Designing a minibinder against an OmpR family response regulator

Target, a DNA-binding response regulator of the OmpR family from Hyphomicrobiales (possibly a single domain of it): MPNTLQNLNILIVEDEVITAMDVAATVEYAGGTVLGPCNSVQDALDLIEHNTIHAAILDVNLRDGDVWPLLERLRAHGIFVIVYSSAGLPKEMTKRHPGLSFFHKPMPHAVLARALINAF

Starting binder, 93 residues: SEIEELIRELERVERRIEDYQKKLKRRRRRRGRRSRRDRDKQRKLREMKDRVRYMLAVLRNIPEDDPDAEEIVEFIRLFLKFMPKYLEKEFGD

A model of the two together, with the target as the first chain:
């Protein structure tokens, strides 16, 4: 489905390198523009500061810091967020962010692209 | 051909990964101990090399008239768009 994400800037924050590259290629195949992929909270914050972002795909298991402040910042700016993780969401996260889009690893990555398409 | 060009590019990337693996091994020998950061870097390099080798095998064995060939080639090209930047950022010192 080429160009179904056209004009959308999608931030990808993911520490697992092959997953990061696969998701990035999937988003770009659907016509979106990938910011990153990056593997750290600090790099993600730098991208947020310098770019317009319409959606983000976040891993919660990042080695350099807590993803929660990043998630809070993105949602406060009205950015659509998908959490893509090999672990379940903690109950605290579910209570704090009702309706948060969440997908368990592994997934066919077209499912993530579909979720982005449906949000816009 | 476009497939042959991608094969050459993947082969170049494979050699870069192997060069980084050699550099990391030399650094570890000088220090005498392996750090968690070094173990993480070795793991990432192995994962990337395995994926590159898989994509090479796919491209080298794709039937001439495979109806999915165009999609496979395009996805590999997009995947490769991100890998050289990652290698330089993570390992390029």
């Amino acid at each position: 489905m080429p160009n179904t994400l056209q004009n959308l800037n999608i931030l990808i924050v993911e520490d697992e390198v092959i997953t990061a590259m696969d998701v990035a290629a999937t988003v770009e195949y659907a016509g979106g523009t990938v910011l990153g992929p990056c593997n750290s909270v600090q790099d993600a914050l730098d991208l947020i500061e310098h770019n317009t972002i319409h959606a983000a795909i976040l891993d919660v298991n990042l080695r350099d810091g807590d993803v929660w402040p990043l998630l809070e910042r993105l949602r406060a700016h009205g950015i659509f967020v998908i959490v893509y993780s090999s672990a379940g969401l903690p109950k605290e996260m579910t209570k704090r962010h009702p309706g948060l889009s969440f997908f368990h690893k592994p997934m066919p990555h077209a499912v993530l692209a579909r979720a982005l398409i449906n949000a816009f | 051909s476009e497939i042959e060009e991608l094969i050459r590019e993947l082969e170049r990337v494979e050699r870069r990964i192997e060069d980084y693996q050699k550099k990391l091994k030399r650094r570890r020998r000088r220090r005498g101990r392996r750090s968690r950061r070094d173990r993480d870097k070795q793991r990432k390099l192995r994962e990337m090399k395995d994926r590159v080798r898989y994509m090479l095998a796919v491209l080298r064995n794709i039937p001439e008239d495979d109806p999915d060939a165009e999609e496979i080639v395009e996805f590999i090209r997009l995947f490769l768009k991100f890998m050289p930047k990652y290698l330089e950022k993570e390992f390029g010192d």

The site centered on a helical stretch of the target with hydrophobic side chains (Val17, Ile18, Met21, Ala24, Ala25, Tyr29) and acidic ones (Asp22, Glu28). Around it lay the target's Asp15, Glu16, Val34, Pro37, Asn39, Asp43 and Arg63. The starting binder met this surface with its second helix, largely through charged residues, and its third, through a mix of charged and hydrophobic ones.

Nothing was measured: all structures and effects on binding came from computation. Every mutation was in the binder, and each variant was built on and compared with the running best, initially the starting design.

1. E47V/F75E/F82Y was predicted to bind far worse. Binder Phe82 had rested against the target's Met21, Ala24, Glu28, Val34 and Pro37, and Phe75 against its Ala25. Adding a hydroxyl and a charge to these mostly nonpolar contacts may have outweighed removing Glu47 from beside target Glu16, but no reliable complex emerged to show it.

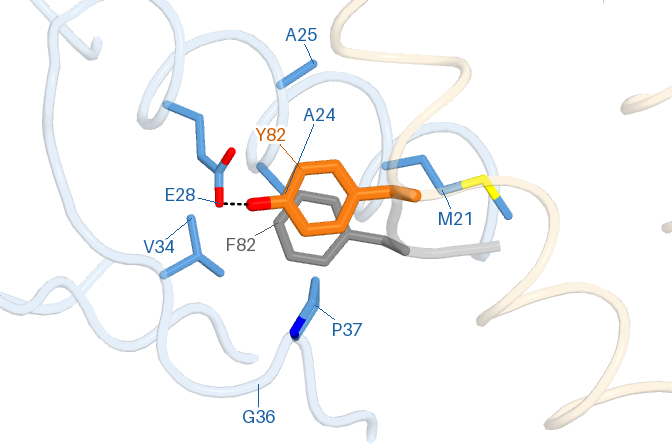
F82Y near target Met21, Ala24, Glu28, Val34 and Pro37, with the old side chain gray, the new one orange and target residues blue. The close-ups each come from a single predicted structure, whose polar contacts are dashed; only those that persist from model to model count as bonds in the text.

2. R37E/Y54K/Y86I gave a predicted gain and became the running best. Binder positions 37 and 54 had no lasting target contact before or after. On the third helix, Ile86 took over the tyrosine's contacts with target Val17 and Met21, while binder Met48 newly reached target Ile18 and Met21. A compact aliphatic side chain may have let the surfaces settle closer.

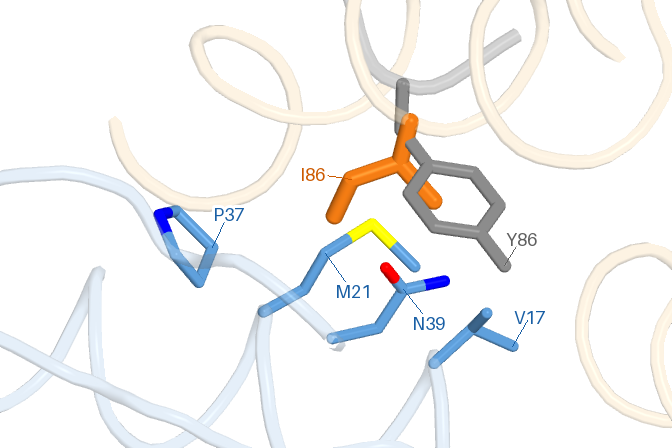
Y86I with target Val17, Met21, Pro37 and Asn39.

3. E37R left predicted binding about the same and was not kept. Neither residue steadily touched the target. Since this reversed a mutation from variant 2, that gain probably came from Y86I, Y54K or both.

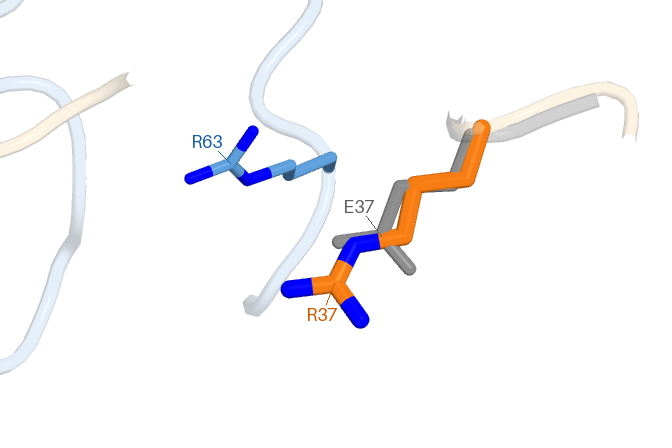
E37R with target Arg63.

4. R16M/F75R/E90Y was predicted to be tolerated, with no advantage to carry forward. Binder position 16 stayed off the interface, and Arg75 leaned on target Tyr29 instead of Ala25 and Thr26. Tyr90 removed a negative charge near target Asp15 and hydrogen-bonded to the backbone of target Glu14 and Cys38. Binder Met48, however, lost target Ile18 and Met21, so gains and losses may have cancelled.

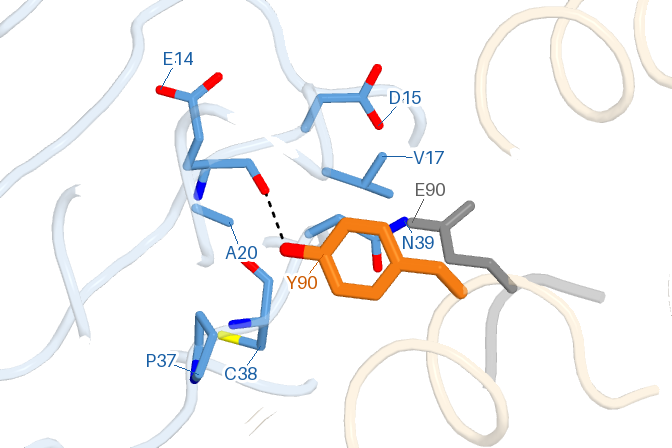
E90Y among target Glu14, Asp15, Val17, Cys38 and Asn39.

5. E71Q/L78Q brought a large predicted loss. Binder Gln71 still touched target Tyr29, but Gln78 kept Ala25 and Glu28 while losing the Tyr29 contact that leucine had made. The salt bridge from binder Lys44 to target Asp15 also disappeared. A polar amide on this hydrophobic patch was the likelier culprit, though it was not tested alone.

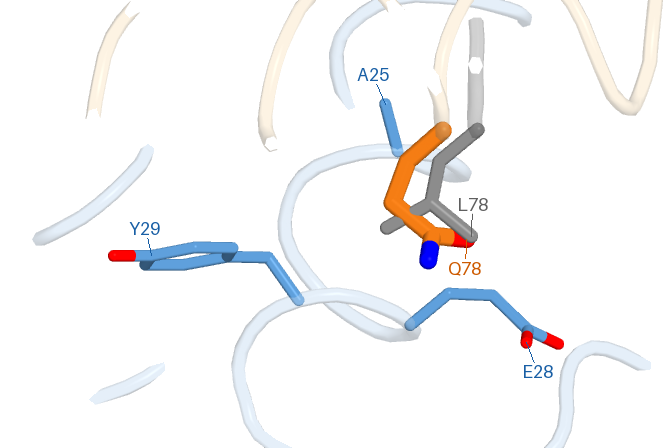
L78Q with target Ala25, Glu28 and Tyr29.

6. E47G was predicted to diminish binding. Binder Glu47 had sat near the like-charged target Glu16, whereas glycine only grazed target Ile18. Any relief from repulsion was apparently outweighed, perhaps because glycine offers no side chain and tends to loosen a helix.

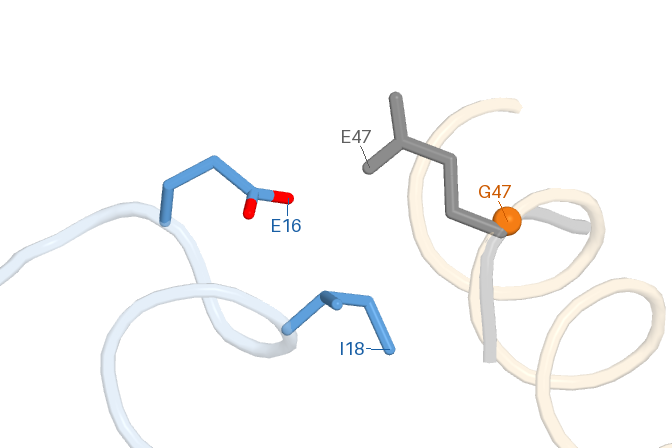
E47G with target Glu16 and Ile18.

7. The calculation strongly disfavored F79T/I86E, and could not place it dependably on the target. Binder Phe79 had covered target Met21 and Asp22, and Ile86 target Val17 and Met21. Both replacements were polar, and burying them around the methionine would probably cost hydration with little in return.

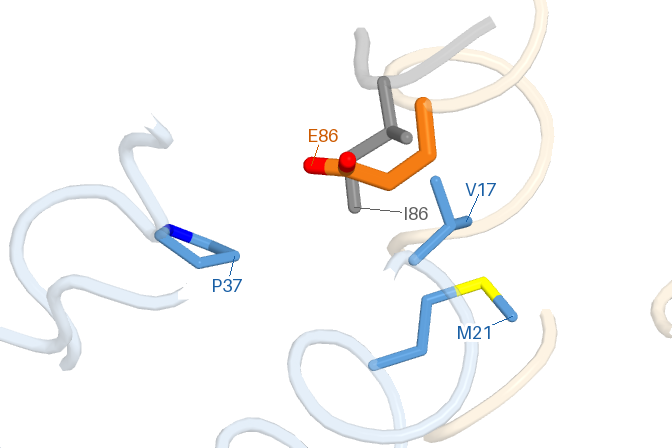
I86E with target Val17, Met21 and Pro37.

8. For E47H/L78V, the predicted loss was large, and the binding geometry was uncertain. Binder Leu78 had spanned target Ala25, Glu28 and Tyr29. Valine is also hydrophobic, but shorter and less suited to a helix, so it may have filled that space poorly. Histidine in place of Glu47, near target Glu16, could also have contributed.

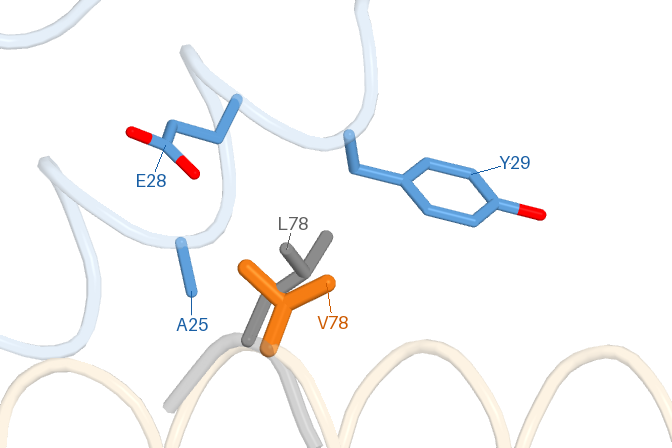
L78V with target Ala25, Glu28 and Tyr29.

9. K44V/R51H was predicted to bind worse. On the binder's second helix, Val44 still touched target Val17 and His51 still touched target Ile18, but the salt bridges to target Asp15 and Asp22 were gone, along with a hydrogen bond to the Asp15 backbone. The long basic residues had apparently served twice, with their stems on nonpolar side chains and their tips on acids.

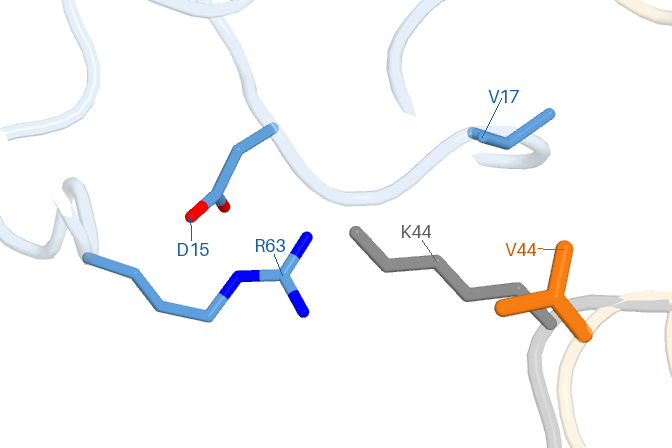
K44V with target Asp15, Val17 and Arg63.

10. E47D made no appreciable difference to predicted binding and was set aside. The binder's shorter acid remained near target Glu16, leaving the local chemistry much as it had been.

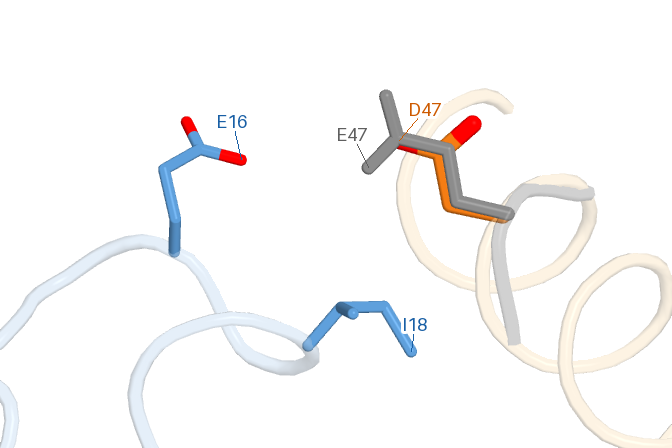
E47D with target Glu16 and Ile18.

11. D40E/I86D/E90R was predicted to be severely damaging, and yielded no trustworthy complex. Binder Asp40 had paired with target Arg63, and Glu90 had hydrogen-bonded to target Asn39. As in variant 7, an acid replaced Ile86 over target Val17 and Met21, a plausible shared cause, although both variants carried other mutations.

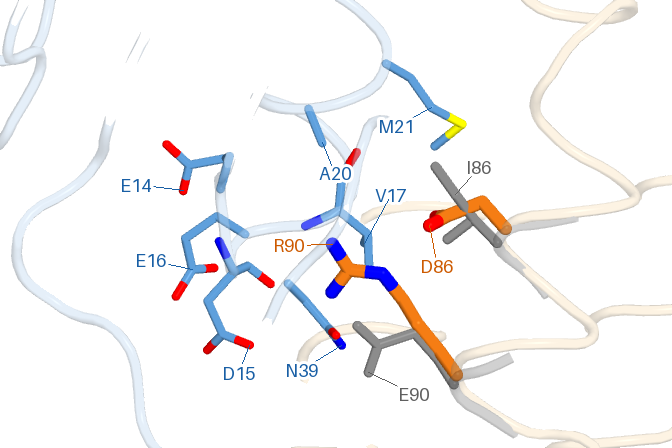
E90R/I86D, laid onto the earlier design's pose, with target Asp15, Val17, Met21 and Asn39.

12. F79V was predicted to boost binding and became the running best. Binder Val79 kept target Met21 and exchanged the contact with Asp22 for one with Ala25. Binder Glu47 now met target Ile18 instead of Glu16, Arg51 reached target Met21, and Ile86 reached target Pro37. Binder Arg43 lost its salt bridge to target Glu16, and Met48 its contact with Ile18. A smaller nonpolar residue seemingly allowed a better overall fit.

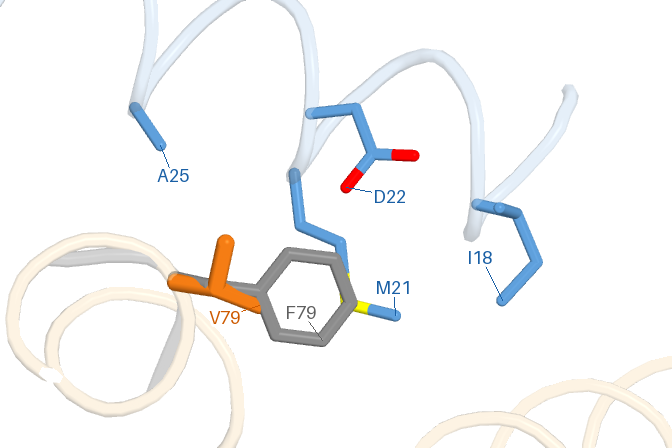
F79V with target Ile18, Met21, Asp22 and Ala25.

13. With E47K/F82L/I86M, the binder was predicted to bind much worse and had no well-defined placement. Its Glu47 had touched target Ile18, Phe82 the broad patch from target Met21 to Pro37, and Ile86 target Val17, Met21 and Pro37. Leucine and methionine preserved hydrophobicity, so shape may have mattered, though the charge reversal at 47 could not be excluded.

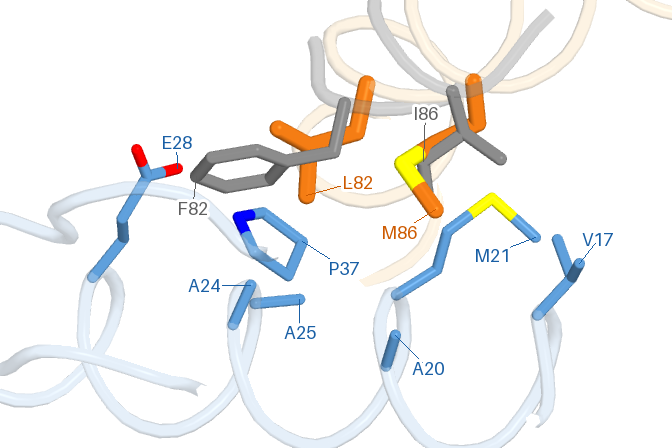
F82L/I86M with target Val17, Met21, Ala24, Glu28 and Pro37.

14. V52A/E90Q was favored by the calculation and became the running best. Binder position 52 had no persistent target contact in either form. Gln90 gave up target Val17 but kept the hydrogen bond to target Asn39 and lay against that residue, without placing a negative charge near Asp15. Reduced repulsion was a reasonable explanation, though V52A may have helped indirectly.

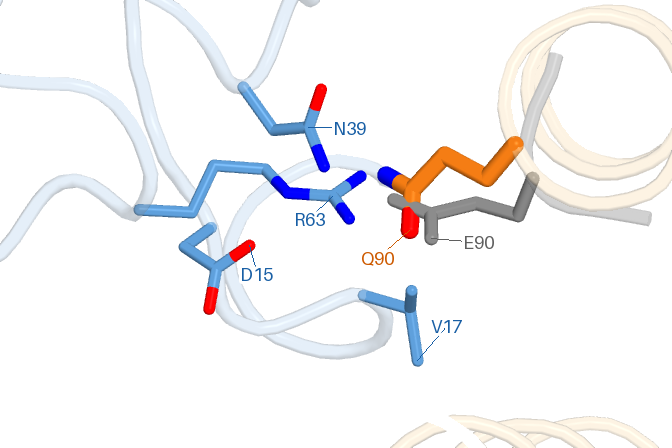
E90Q with target Asp15, Val17 and Asn39.

15. M48F produced a predicted loss. Binder Met48 had touched target Val17, and phenylalanine touched both Val17 and Met21. The added contact did not explain the result; perhaps the rigid ring fitted less comfortably than flexible methionine.

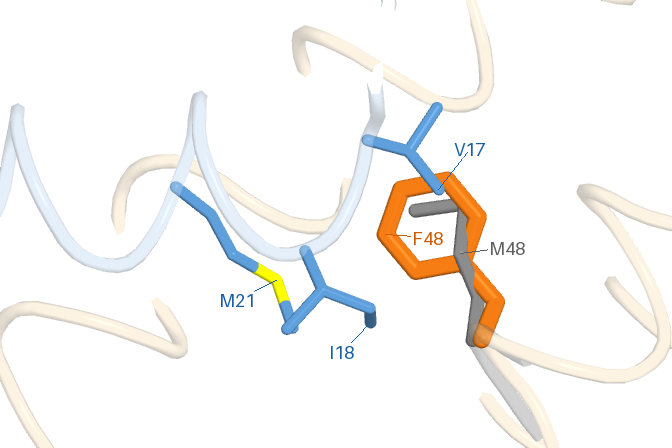
M48F with target Val17, Ile18 and Met21.

16. P63A/E74R/D93N was neutral in the calculation and was not retained. Binder loop positions 63 and 93 made no steady target contact. Arg74 stayed against target Tyr29 and added a hydrogen bond to its backbone, while binder Phe75 lost target Thr26. Position 74 appeared to accept a long side chain of either charge.

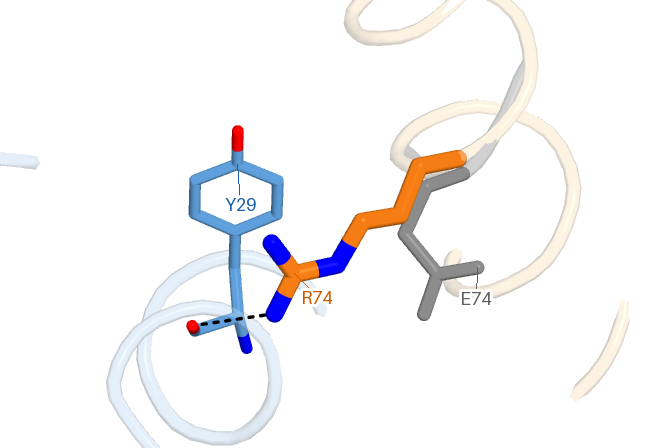
E74R with target Tyr29.

17. R8G/K85R was predicted to bind about as well as the running best, which stayed in place. Binder position 8 remained out of contact, while Arg85 formed a new hydrogen bond to the backbone of target Gly36. Such a bond may do little more than replace one to water, or glycine in the first helix may have offset it.

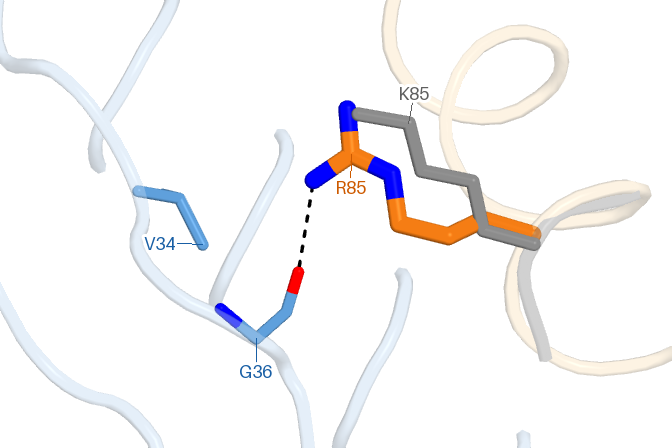
K85R with target Val34 and Gly36.

18. K44E/F75H/L78V was predicted to diminish binding sharply. Binder Glu44 kept target Val17 and paired with target Arg63, but lost the Asp15 salt bridge and lay near the like-charged Glu16. His75 only brushed target Ala25, where phenylalanine had covered Ala25 and Thr26. Val78 retained Ala25 but lost target Glu28 and Tyr29. Both helices thus gave up contacts, and no single mutation could be blamed.

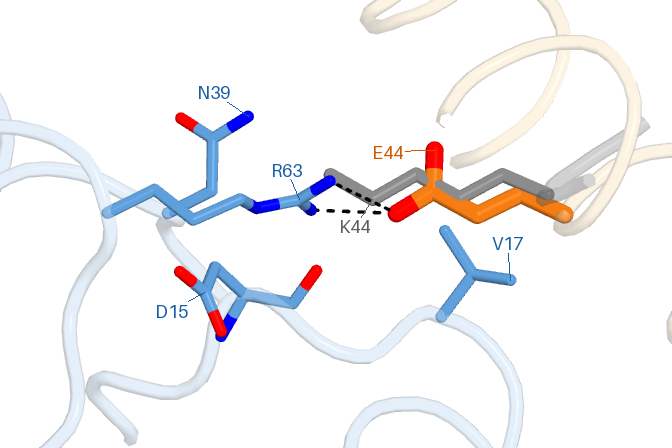
K44E with target Asp15, Val17 and Arg63.

The best design overall was variant 14, carrying R37E/V52A/Y54K/F79V/Y86I/E90Q. It was predicted to bind far better than the starting design, with a confidently modelled interface.

Final sequence: SEIEELIRELERVERRIEDYQKKLKRRRRRRGRRSREDRDKQRKLREMKDRARKMLAVLRNIPEDDPDAEEIVEFIRLVLKFMPKILEKQFGD

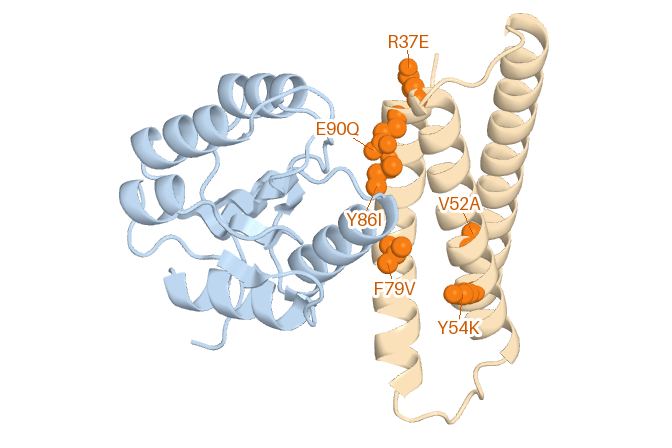
The final complex, with the target pale blue, the binder pale orange and side chains that differ from the start shown as orange spheres.

Against this target, the predictions favored a well-fitted hydrophobic face on the binder's third helix. Leu78 spanned target Ala25, Glu28 and Tyr29, while Phe82 covered target Ala24, Glu28, Val34 and Pro37. Every variant replacing either fared far worse, though always with other mutations present. Val79, Met83 and Ile86 surrounded target Met21, with Ile86 also reaching Val17, Ala20 and Pro37. A small nonpolar residue at 79 was the only improvement isolated by a single mutation.

Around that core, the predictions favored long basic residues facing the target's acids: binder Lys44 at Asp15 and Arg51 at Asp22. Binder Lys81 and Lys89 also paired with target Glu28 and Asp43, but were never varied. The favored design had flexible methionine at 48 and a neutral amide at 90, hydrogen-bonded to target Asn39.

The calculations argued against glycine at binder position 47 and phenylalanine at 48. Less directly, they disfavored acids at 86, polar or shorter residues at 78, and the removal of positive charge at 44 and 51. Extra hydrogen bonds at the rim, from positions 74 and 85, brought no predicted gain in the combinations tried.